# Designing a minibinder against an SRPBCC family protein

The target is an SRPBCC family protein from Chloroflexota.

Target sequence: MSGPLVLKPQSVEIDAPRELVFQMLTSFRRGRIAGDDSESSRLVSEHGNTKIVEFRTKAGPFTYTTLEEVMLFPPEKIAFRHLKGPLHFSEEEFTFEETADGQTFMTHSGSFIWNTFPFFGWFGGVIYTRPMYHRVIRKHLAVVKDAAEARAARSHVFRRQQ

Starting binder sequence: DDGDYYPEFIGVDYDPDEGTLTVDVDVYDANGNVATFTTKIDYSGDDITIEIEYDGDTDTVTLNEDASDEEREAAREFIEKAIKYIEENQ

In silico complex, binder last:
Amino acid sequence: MSGPLVLKPQSVEIDAPRELVFQMLTSFRRGRIAGDDSESSRLVSEHGNTKIVEFRTKAGPFTYTTLEEVMLFPPEKIAFRHLKGPLHFSEEEFTFEETADGQTFMTHSGSFIWNTFPFFGWFGGVIYTRPMYHRVIRKHLAVVKDAAEARAARSHVFRRQQ
Amino acid sequence: DDGDYYPEFIGVDYDPDEGTLTVDVDVYDANGNVATFTTKIDYSGDDITIEIEYDGDTDTVTLNEDASDEEREAAREFIEKAIKYIEENQ
Repeated sequence: MSGPLVLKPQSVEIDAPRELVFQMLTSFRRGRIAGDDSESSRLVSEHGNTKIVEFRTKAGPFTYTTLEEVMLFPPEKIAFRHLKGPLHFSEEEFTFEETADGQTFMTHSGSFIWNTFPFFGWFGGVIYTRPMYHRVIRKHLAVVKDAAEARAARSHVFRRQQ
Repeated sequence: DDGDYYPEFIGVDYDPDEGTLTVDVDVYDANGNVATFTTKIDYSGDDITIEIEYDGDTDTVTLNEDASDEEREAAREFIEKAIKYIEENQ
């Protein structure tokens, strides 16, 4: 009853180059993506393409903090493993595919472990935690799309005017 | 400790003739912040259909013959707890 709960994969198509999207998502210093008020990050340590990052995430009225190992596979994938937080031992990934039109197809997938919900136990993860998680992911992907497209548009405009 | 959350039933609508159950649940964190979920369960047939609503978003899970015995048992235990809650909290 305490095995991983699988998240429904969610995707977004982004009118921006894959490298721009990847770079934007992997800047963890003091970071929020512009216009995203639901997530922030703080880089804790770094070894090459492996980083330890602290995330703060707003999920409805809740704010929670996770410590995550982030493994970079530029420009195609970012993998996350939760080290501390309410979803510890959870694993997620973003994948990035380049479309024929030079756009980015970004997909989130993952699984989590939930065993701290009194009275409801593991089933609390099925009926409450996973739907909330899906909502947080959907909103995050929308923000990433908007921010990446805005950045790409500014680059084209700047280059035209020179 | 990390991410302790506490559920509490705040409303239950049970229709045994149609085999349906609707529960409103408050989920609290340690600081008293609260989210309210509505869960609608149709257990009238062999399949169990669960619809979860939060803040205008809906998620659906169907436990059919492909679902594990553990998933089915967990769903039935939840239904029994909710019905017991109605009987105790008239």

All structures and outcomes here are computed rather than measured, with the effect of each change inferred from how a model rates the predicted interface.

## 1. Ile52→Thr

The binder's Ile52, on strand 4, rests against Ile127 and Pro131 in a helix of the target. With threonine in its place, predicted binding is essentially unchanged, and the starting design remains the current lead.

The smaller, more polar side chain keeps the target's Pro131 but lets go of Ile127, which the binder's Thr39 now touches. A neighbour taking over may explain why the change costs so little.

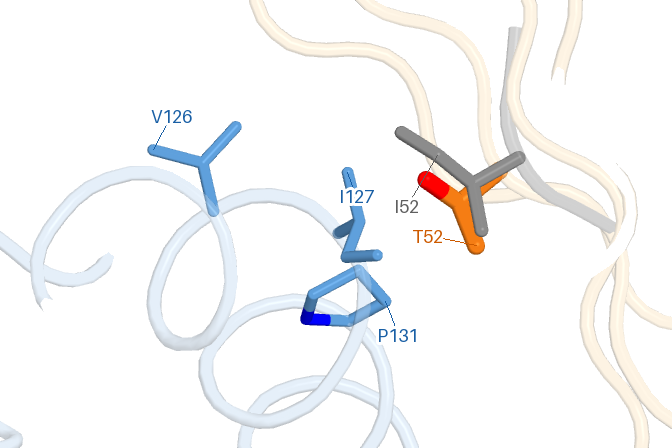
Ile52→Thr beside the target's Val126, Ile127 and Pro131, with the old side chain gray, the new one orange and target residues blue. These views use one predicted model apiece and draw its polar contacts as dashes; only those that persist from model to model count as bonds in the text.

## 2. Tyr5→Arg, Asp59→Asn and Glu71→Tyr

The binder's loop residue Tyr5 lies among the target's Phe62, Trp114 and Phe117. Asp59, on strand 5, forms a salt bridge with the target's Lys8, touches Pro131 and hydrogen-bonds to His134. Glu71, on the binder's helix, meets the target's Trp122.

The result is a large predicted loss, and the model cannot place the binder reliably. Putting a charge among aromatic rings or removing a salt bridge could each be costly, but this variant cannot separate the effects.

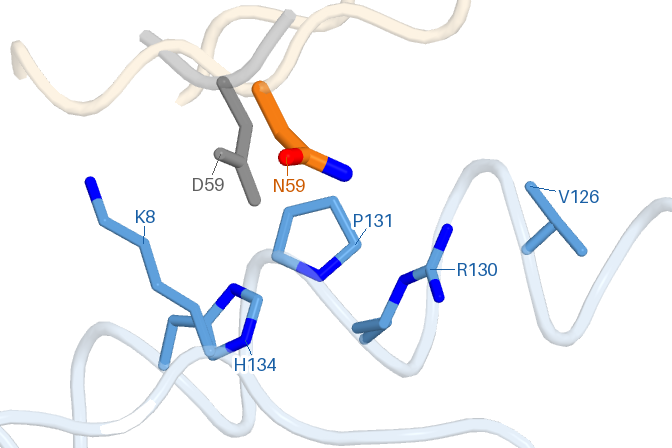
Asp59→Asn with the target's Lys8, Arg130, Pro131 and His134.

## 3. Gly3→His, Val25→Leu and Phe78→Ile

In the binder, Gly3 only grazes the target's Pro86 and Thr116. Val25, on strand 2, contacts the target's Phe120 and Tyr128, while Phe78 reaches from the helix to Phe120, Phe123 and Ile127.

Predicted binding is sharply reduced, with no dependable docking position. Two of the changes reshape the surface around the target's Phe120, so a poorer hydrophobic fit is plausible, though no single change can be blamed.

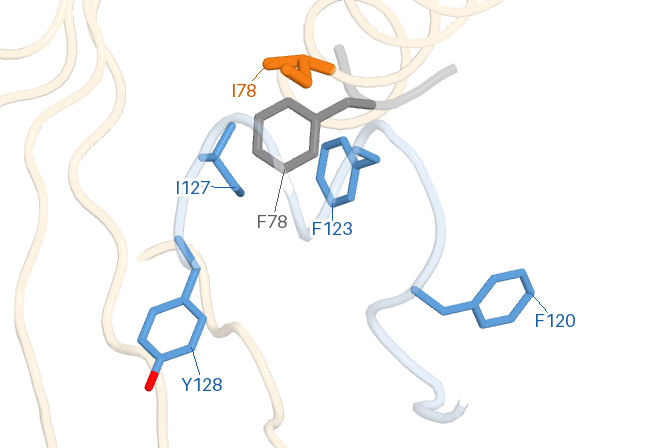
Phe78→Ile among the target's Phe120, Phe123, Ile127 and Tyr128.

## 4. Ala35→Val

On binder strand 3, Ala35 sets its methyl group against the target's Pro61 and Phe62. Valine brings a large predicted loss.

The binder's placement becomes uncertain, so new contacts cannot be read. Valine normally suits both strands and hydrophobic surfaces, which suggests that this spot lacks room for its branched side chain.

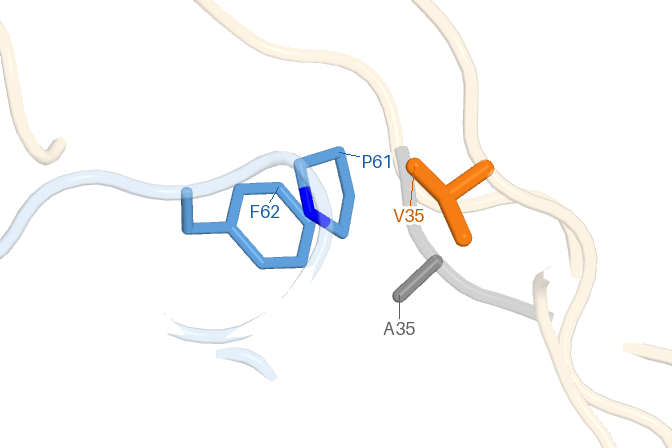
Ala35→Val next to the target's Pro61 and Phe62.

## 5. Gly3→Tyr, Tyr5→Met and Ile52→Thr

The binder's Gly3 hardly reaches the target, Tyr5 sits against the target's Phe62, Trp114 and Phe117, and Ile52 meets Ile127 and Pro131. Predicted binding is improved, and this variant becomes the current lead with all three changes.

The binder shifts on the target. Tyr3 now lies against the target's Gly85 and Pro86, Met5 touches Phe62 and Tyr128, and Thr52 keeps Pro131. Aromatic rings stack well on proline, and flexible methionine adapts to aromatic pockets. Since Thr52 alone was neutral, the gain probably involves the loop changes, although neither is tested alone.

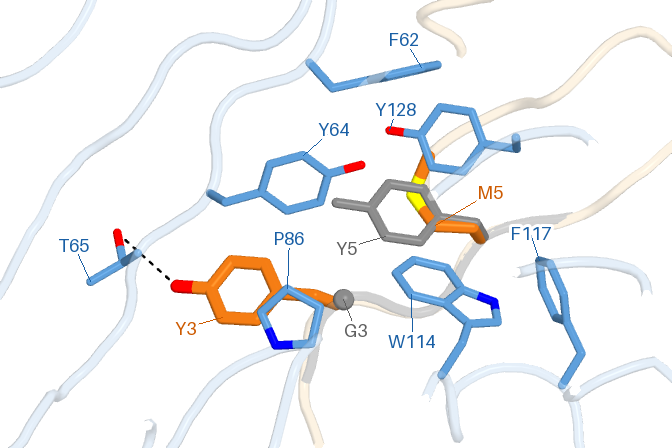
Tyr5→Met and Gly3→Tyr with the target's Phe62, Pro86, Trp114, Phe117 and Tyr128.

## 6. Tyr28→Glu

Tyr28, on binder strand 2, makes only glancing contact with the target's Phe62. Glutamate gives a predicted gain and is carried forward in the current lead.

Glu28 has no consistent partner on the target, so its own contacts do not explain the result. Elsewhere, the binder's Ile50, Thr52 and Asp55 settle against the target's Phe123, Ile127 and Arg135, respectively, while Asp59 loses its salt bridge to Lys8. The benefit may come indirectly from this reseating.

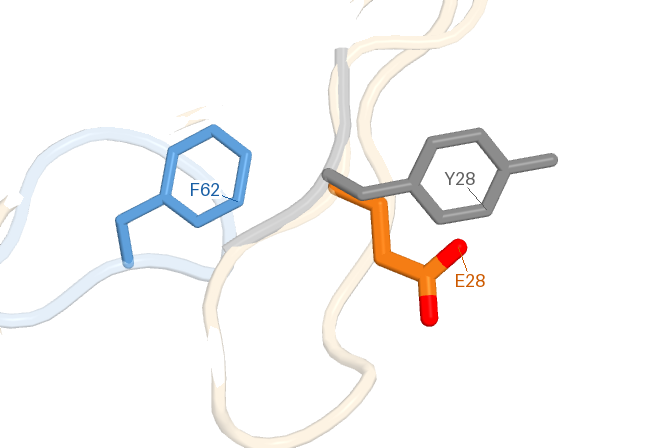
Tyr28→Glu near the target's Phe62.

## 7. Met5→Leu

In the current lead, Met5 nestles among the target's Phe62, Trp114 and Tyr128. Predicted binding is reduced with leucine, so methionine stays.

Leu5 keeps the target's Trp114 and Tyr128 but trades Phe62 for Phe117. Farther away, the binder's Thr52 and Asp59 lose touch with the target's Ile127 and Arg130. Both side chains are hydrophobic, so shape is the likely difference: an unbranched chain may fit between these rings more easily.

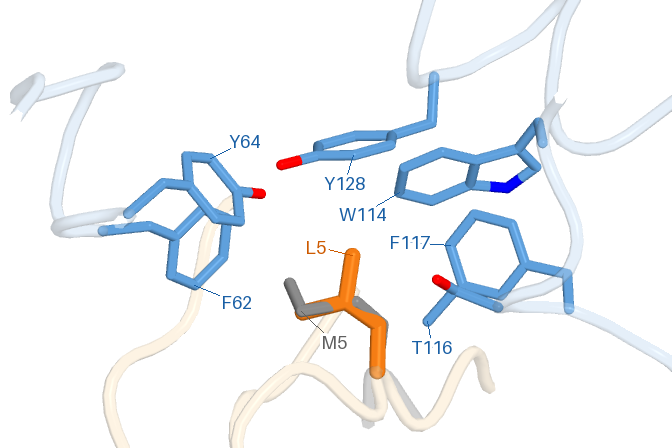
Met5→Leu among the target's Phe62, Trp114, Phe117 and Tyr128.

## 8. Glu71→Gln

The binder's Glu71 touches the target's Ser2 and Trp122. Exchanging the acid for its amide improves predicted binding, and Gln71 joins the current lead.

Glutamine stays against the target's Trp122 and adds a hydrogen bond to the backbone of Ser2. Its amide can donate a hydrogen bond, which charged glutamate cannot, and this probably contributes to the gain.

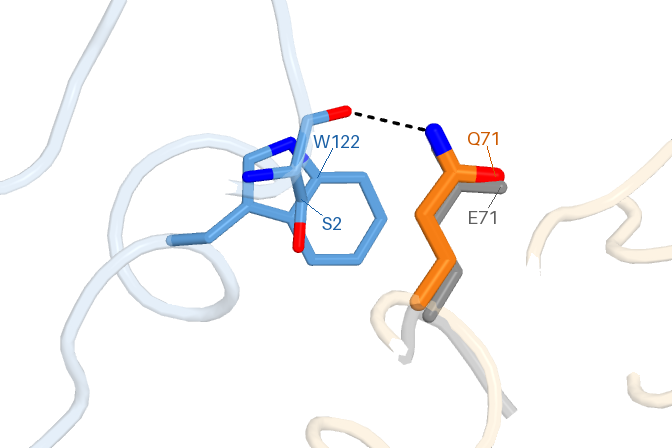
Glu71→Gln with the target's Ser2 and Trp122.

## 9. Tyr3→Glu, Val61→Arg and Leu63→Arg

The binder's Tyr3 covers the target's Gly85 and Pro86. On strand 5, Val61 contacts the target's Val126 and Arg130, and Leu63 just brushes Trp122.

A large predicted loss follows, with no trustworthy arrangement of the complex, and the changes are dropped. Each replaces an uncharged side chain with a charged one. Lost nonpolar contact and repulsion from the target's Arg130 are possible causes that cannot be told apart here.

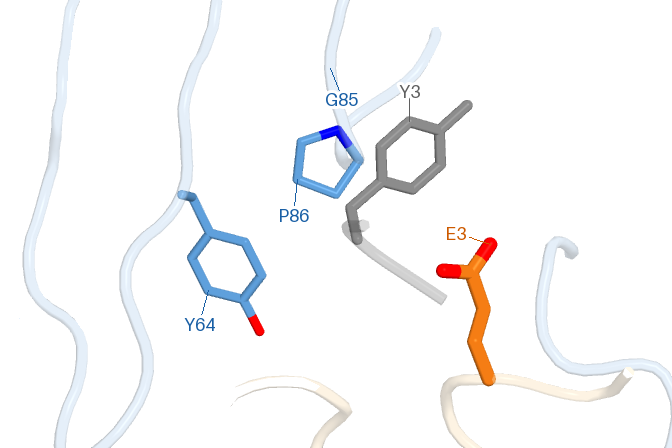
Tyr3→Glu near the target's Tyr64, Gly85 and Pro86, with the variant overlaid on the earlier design's pose.

## 10. Val61→Ile

The binder's Val61 lies against the target's Val126 and Arg130. Isoleucine leaves predicted binding about the same, and the current lead keeps valine.

Ile61 retains the target's Arg130 but not Val126, and the binder's Glu70 loses a hydrogen bond to the backbone of the target's Met1. The site seems to tolerate an extra carbon without making use of it.

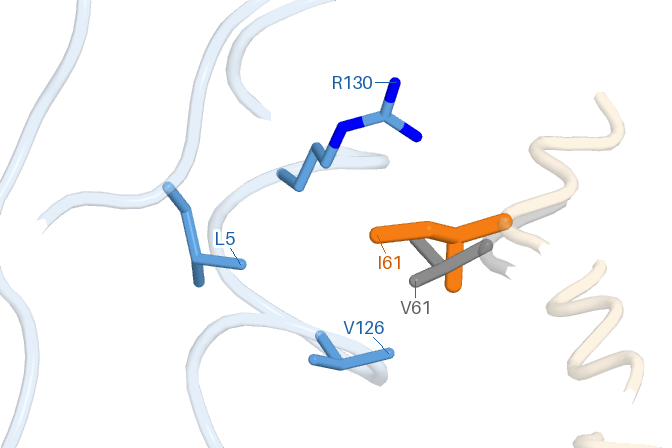
Val61→Ile with the target's Leu5, Val126 and Arg130.

## 11. Ala75→Met

From the binder's helix, Ala75 faces the target's Phe123. Methionine produces a predicted loss and is not kept.

Met75 still touches that ring, but other contacts disappear: the binder's Met5 with the target's Phe117, Val25 with Phe120, and Lys81's hydrogen bond to the backbone of Phe119. The longer side chain may act as a wedge, holding this target loop away.

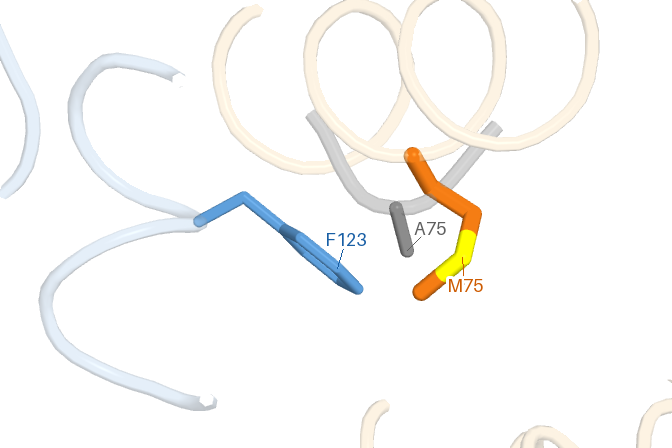
Ala75→Met facing the target's Phe123.

## 12. Ala35→Gly

This change removes the binder methyl group that contacts the target's Pro61 and Phe62. Predicted binding is greatly reduced, and alanine stays.

The model finds no convincing placement. Glycine may leave a gap and loosen the strand. Taken with valine, it suggests a site that needs filling but offers little space.

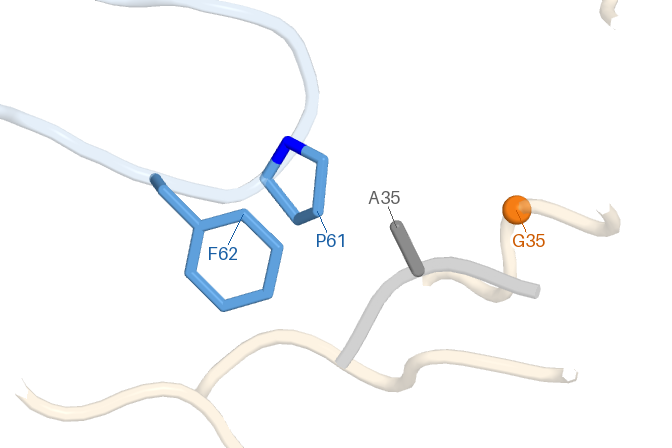
Ala35→Gly beside the target's Pro61 and Phe62.

## 13. Ala35→Pro

Proline now replaces the binder's Ala35, opposite the target's Pro61 and Phe62. The predicted loss is large, and the current lead stands.

The docking position is again unresolved. Proline is compact and nonpolar, but it restricts the backbone and lacks the amide hydrogen used in strand pairing, so it may distort the binder's sheet.

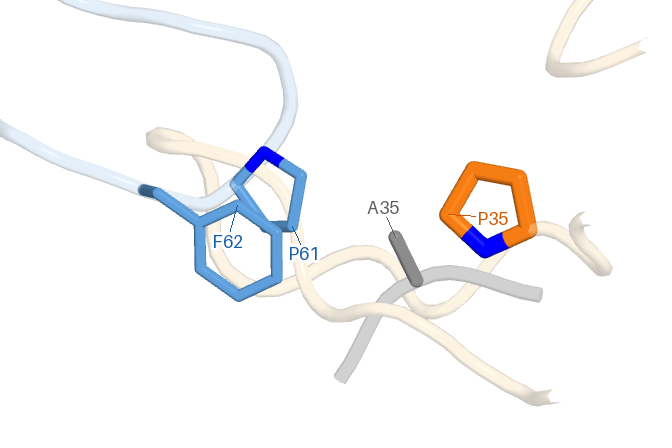
Ala35→Pro by the target's Pro61 and Phe62, with the variant overlaid on the earlier design's pose.

## 14. Thr52→Val

In the current lead, Thr52 touches the target's Ile127 and Pro131 and hydrogen-bonds to the backbone of Ile127. With valine, predicted binding is effectively unchanged, so threonine is retained.

Val52 keeps both packing contacts without the hydrogen bond. Isoleucine, threonine and valine all branch at the beta carbon, and that shared shape appears to matter more here than polarity.

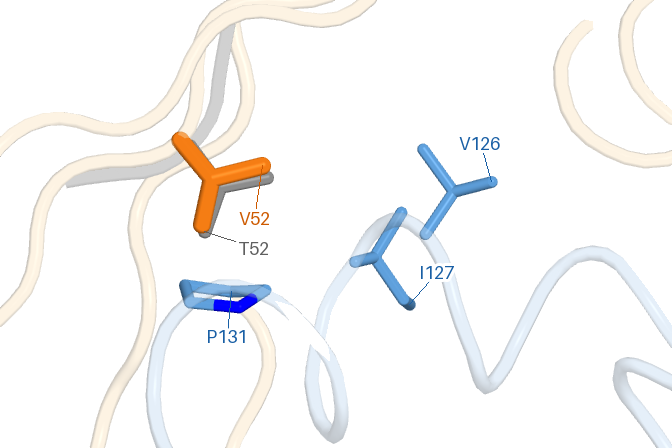
Thr52→Val with the target's Val126, Ile127 and Pro131.

## 15. Phe37→Ile, Glu70→Leu and Phe78→Ile

On binder strand 3, Phe37 contacts the target's Tyr128 and Met132. Glu70 touches the target's Met1 and Ser2 and hydrogen-bonds to the Met1 backbone, while Phe78 meets Phe120, Phe123 and Ile127.

Predicted binding falls steeply, leaving the binder without a reliable position, and none of the changes is kept. Removing two rings may hollow out the hydrophobic interface, and leucine cannot make glutamate's hydrogen bond. Their separate costs are unknown.

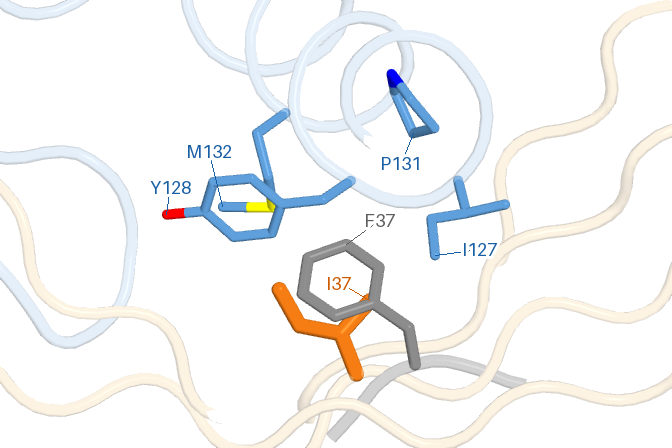
Phe37→Ile among the target's Ile127, Tyr128, Pro131 and Met132.

## 16. Ala35→Asn

Here a polar amide replaces the binder methyl group that meets the target's Pro61 and Phe62. This gives a large predicted loss, and Ala35 remains.

No credible pose emerges. Asparagine probably brings too much bulk and polarity to a tight, nonpolar site. Together, the substitutions at this position suggest a need for a very small side chain on a regular strand backbone.

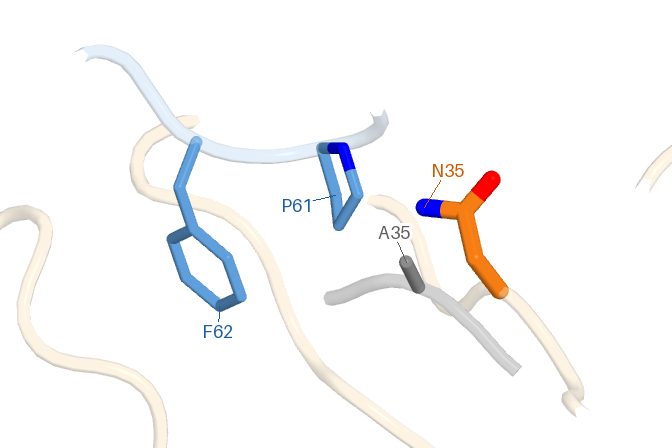
Ala35→Asn against the target's Pro61 and Phe62.

## 17. Asp55→Asn, Glu70→Arg and Phe78→Leu

The binder's loop residue Asp55 forms a salt bridge with the target's Arg135. Glu70 hydrogen-bonds to the backbone of the target's Met1, and Phe78 spans Phe120, Phe123 and Ile127. Predicted binding is much reduced, and the changes are discarded.

Asn55 and Arg70 only skim the target's Arg135 and Met1, and Leu78 keeps just Phe123. The binder's Val25, Ile41 and Lys81 also lose their contacts with the target's Phe120, Phe123 and Phe119, respectively. Polar and hydrophobic contacts are lost together, so both may contribute.

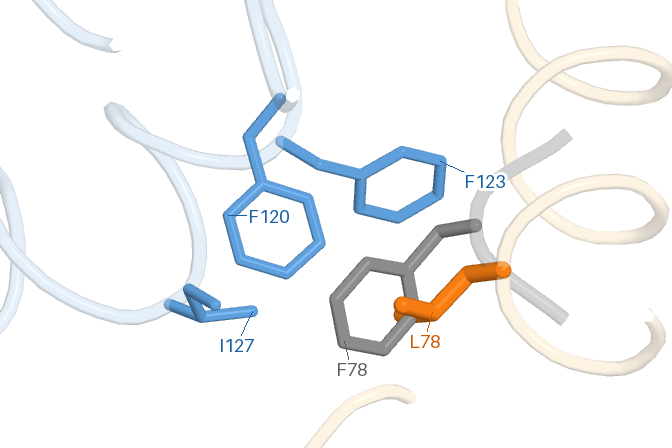
Phe78→Leu with the target's Phe120, Phe123 and Ile127.

## The best design

The best design is variant 8, which carries Gly3→Tyr, Tyr5→Met, Tyr28→Glu, Ile52→Thr and Glu71→Gln. Its predicted binding is greatly improved over the start, and its interface is modelled with confidence.

Final binder sequence: DDYDMYPEFIGVDYDPDEGTLTVDVDVEDANGNVATFTTKIDYSGDDITIETEYDGDTDTVTLNEDASDEQREAAREFIEKAIKYIEENQ

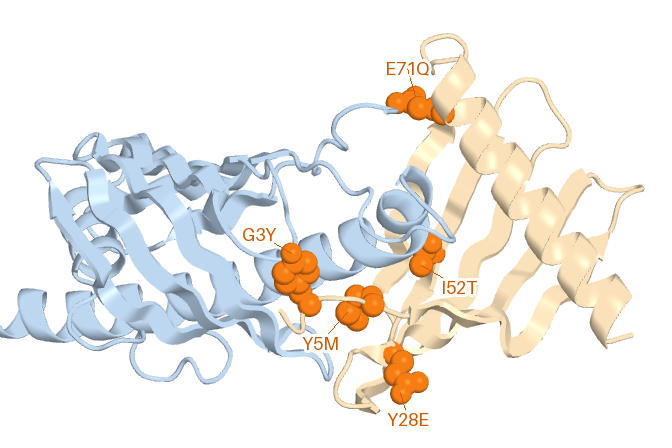
The whole final complex, with the target pale blue, the binder pale orange and side chains that differ from the start as orange spheres.

## What this target wants from a binder

The predictions favor a close-fitting hydrophobic surface for the target's Phe120, Phe123, Ile127, Tyr128 and Met132, supplied by binder residues including Val25, Phe37, Ile50 and Phe78. Every variant that replaces Phe37 or Phe78 shows a large predicted loss, though always alongside other changes. Alanine is preferred at binder position 35, against the target's Pro61 and Phe62, and over methionine at 75, against Phe123. Positions 52 and 61 accept more than one beta-branched side chain.

Around this core, the predictions favor tyrosine at binder position 3 together with flexible methionine at 5, glutamate over tyrosine at 28, and glutamine at 71 to hydrogen-bond to the target's Ser2 backbone. The binder's Asp55, Asp57 and Asp59 complement the target's Arg130, Arg135 and Arg138, while Glu70 and Lys81 bond to the target's backbone, although none of these is tested alone.

The predictions argue most clearly against replacing Ala35, crowding position 75 or swapping Met5 for leucine. The combined variants also suggest avoiding smaller side chains in place of the central rings, new charges at nonpolar contacts and the removal of salt bridges.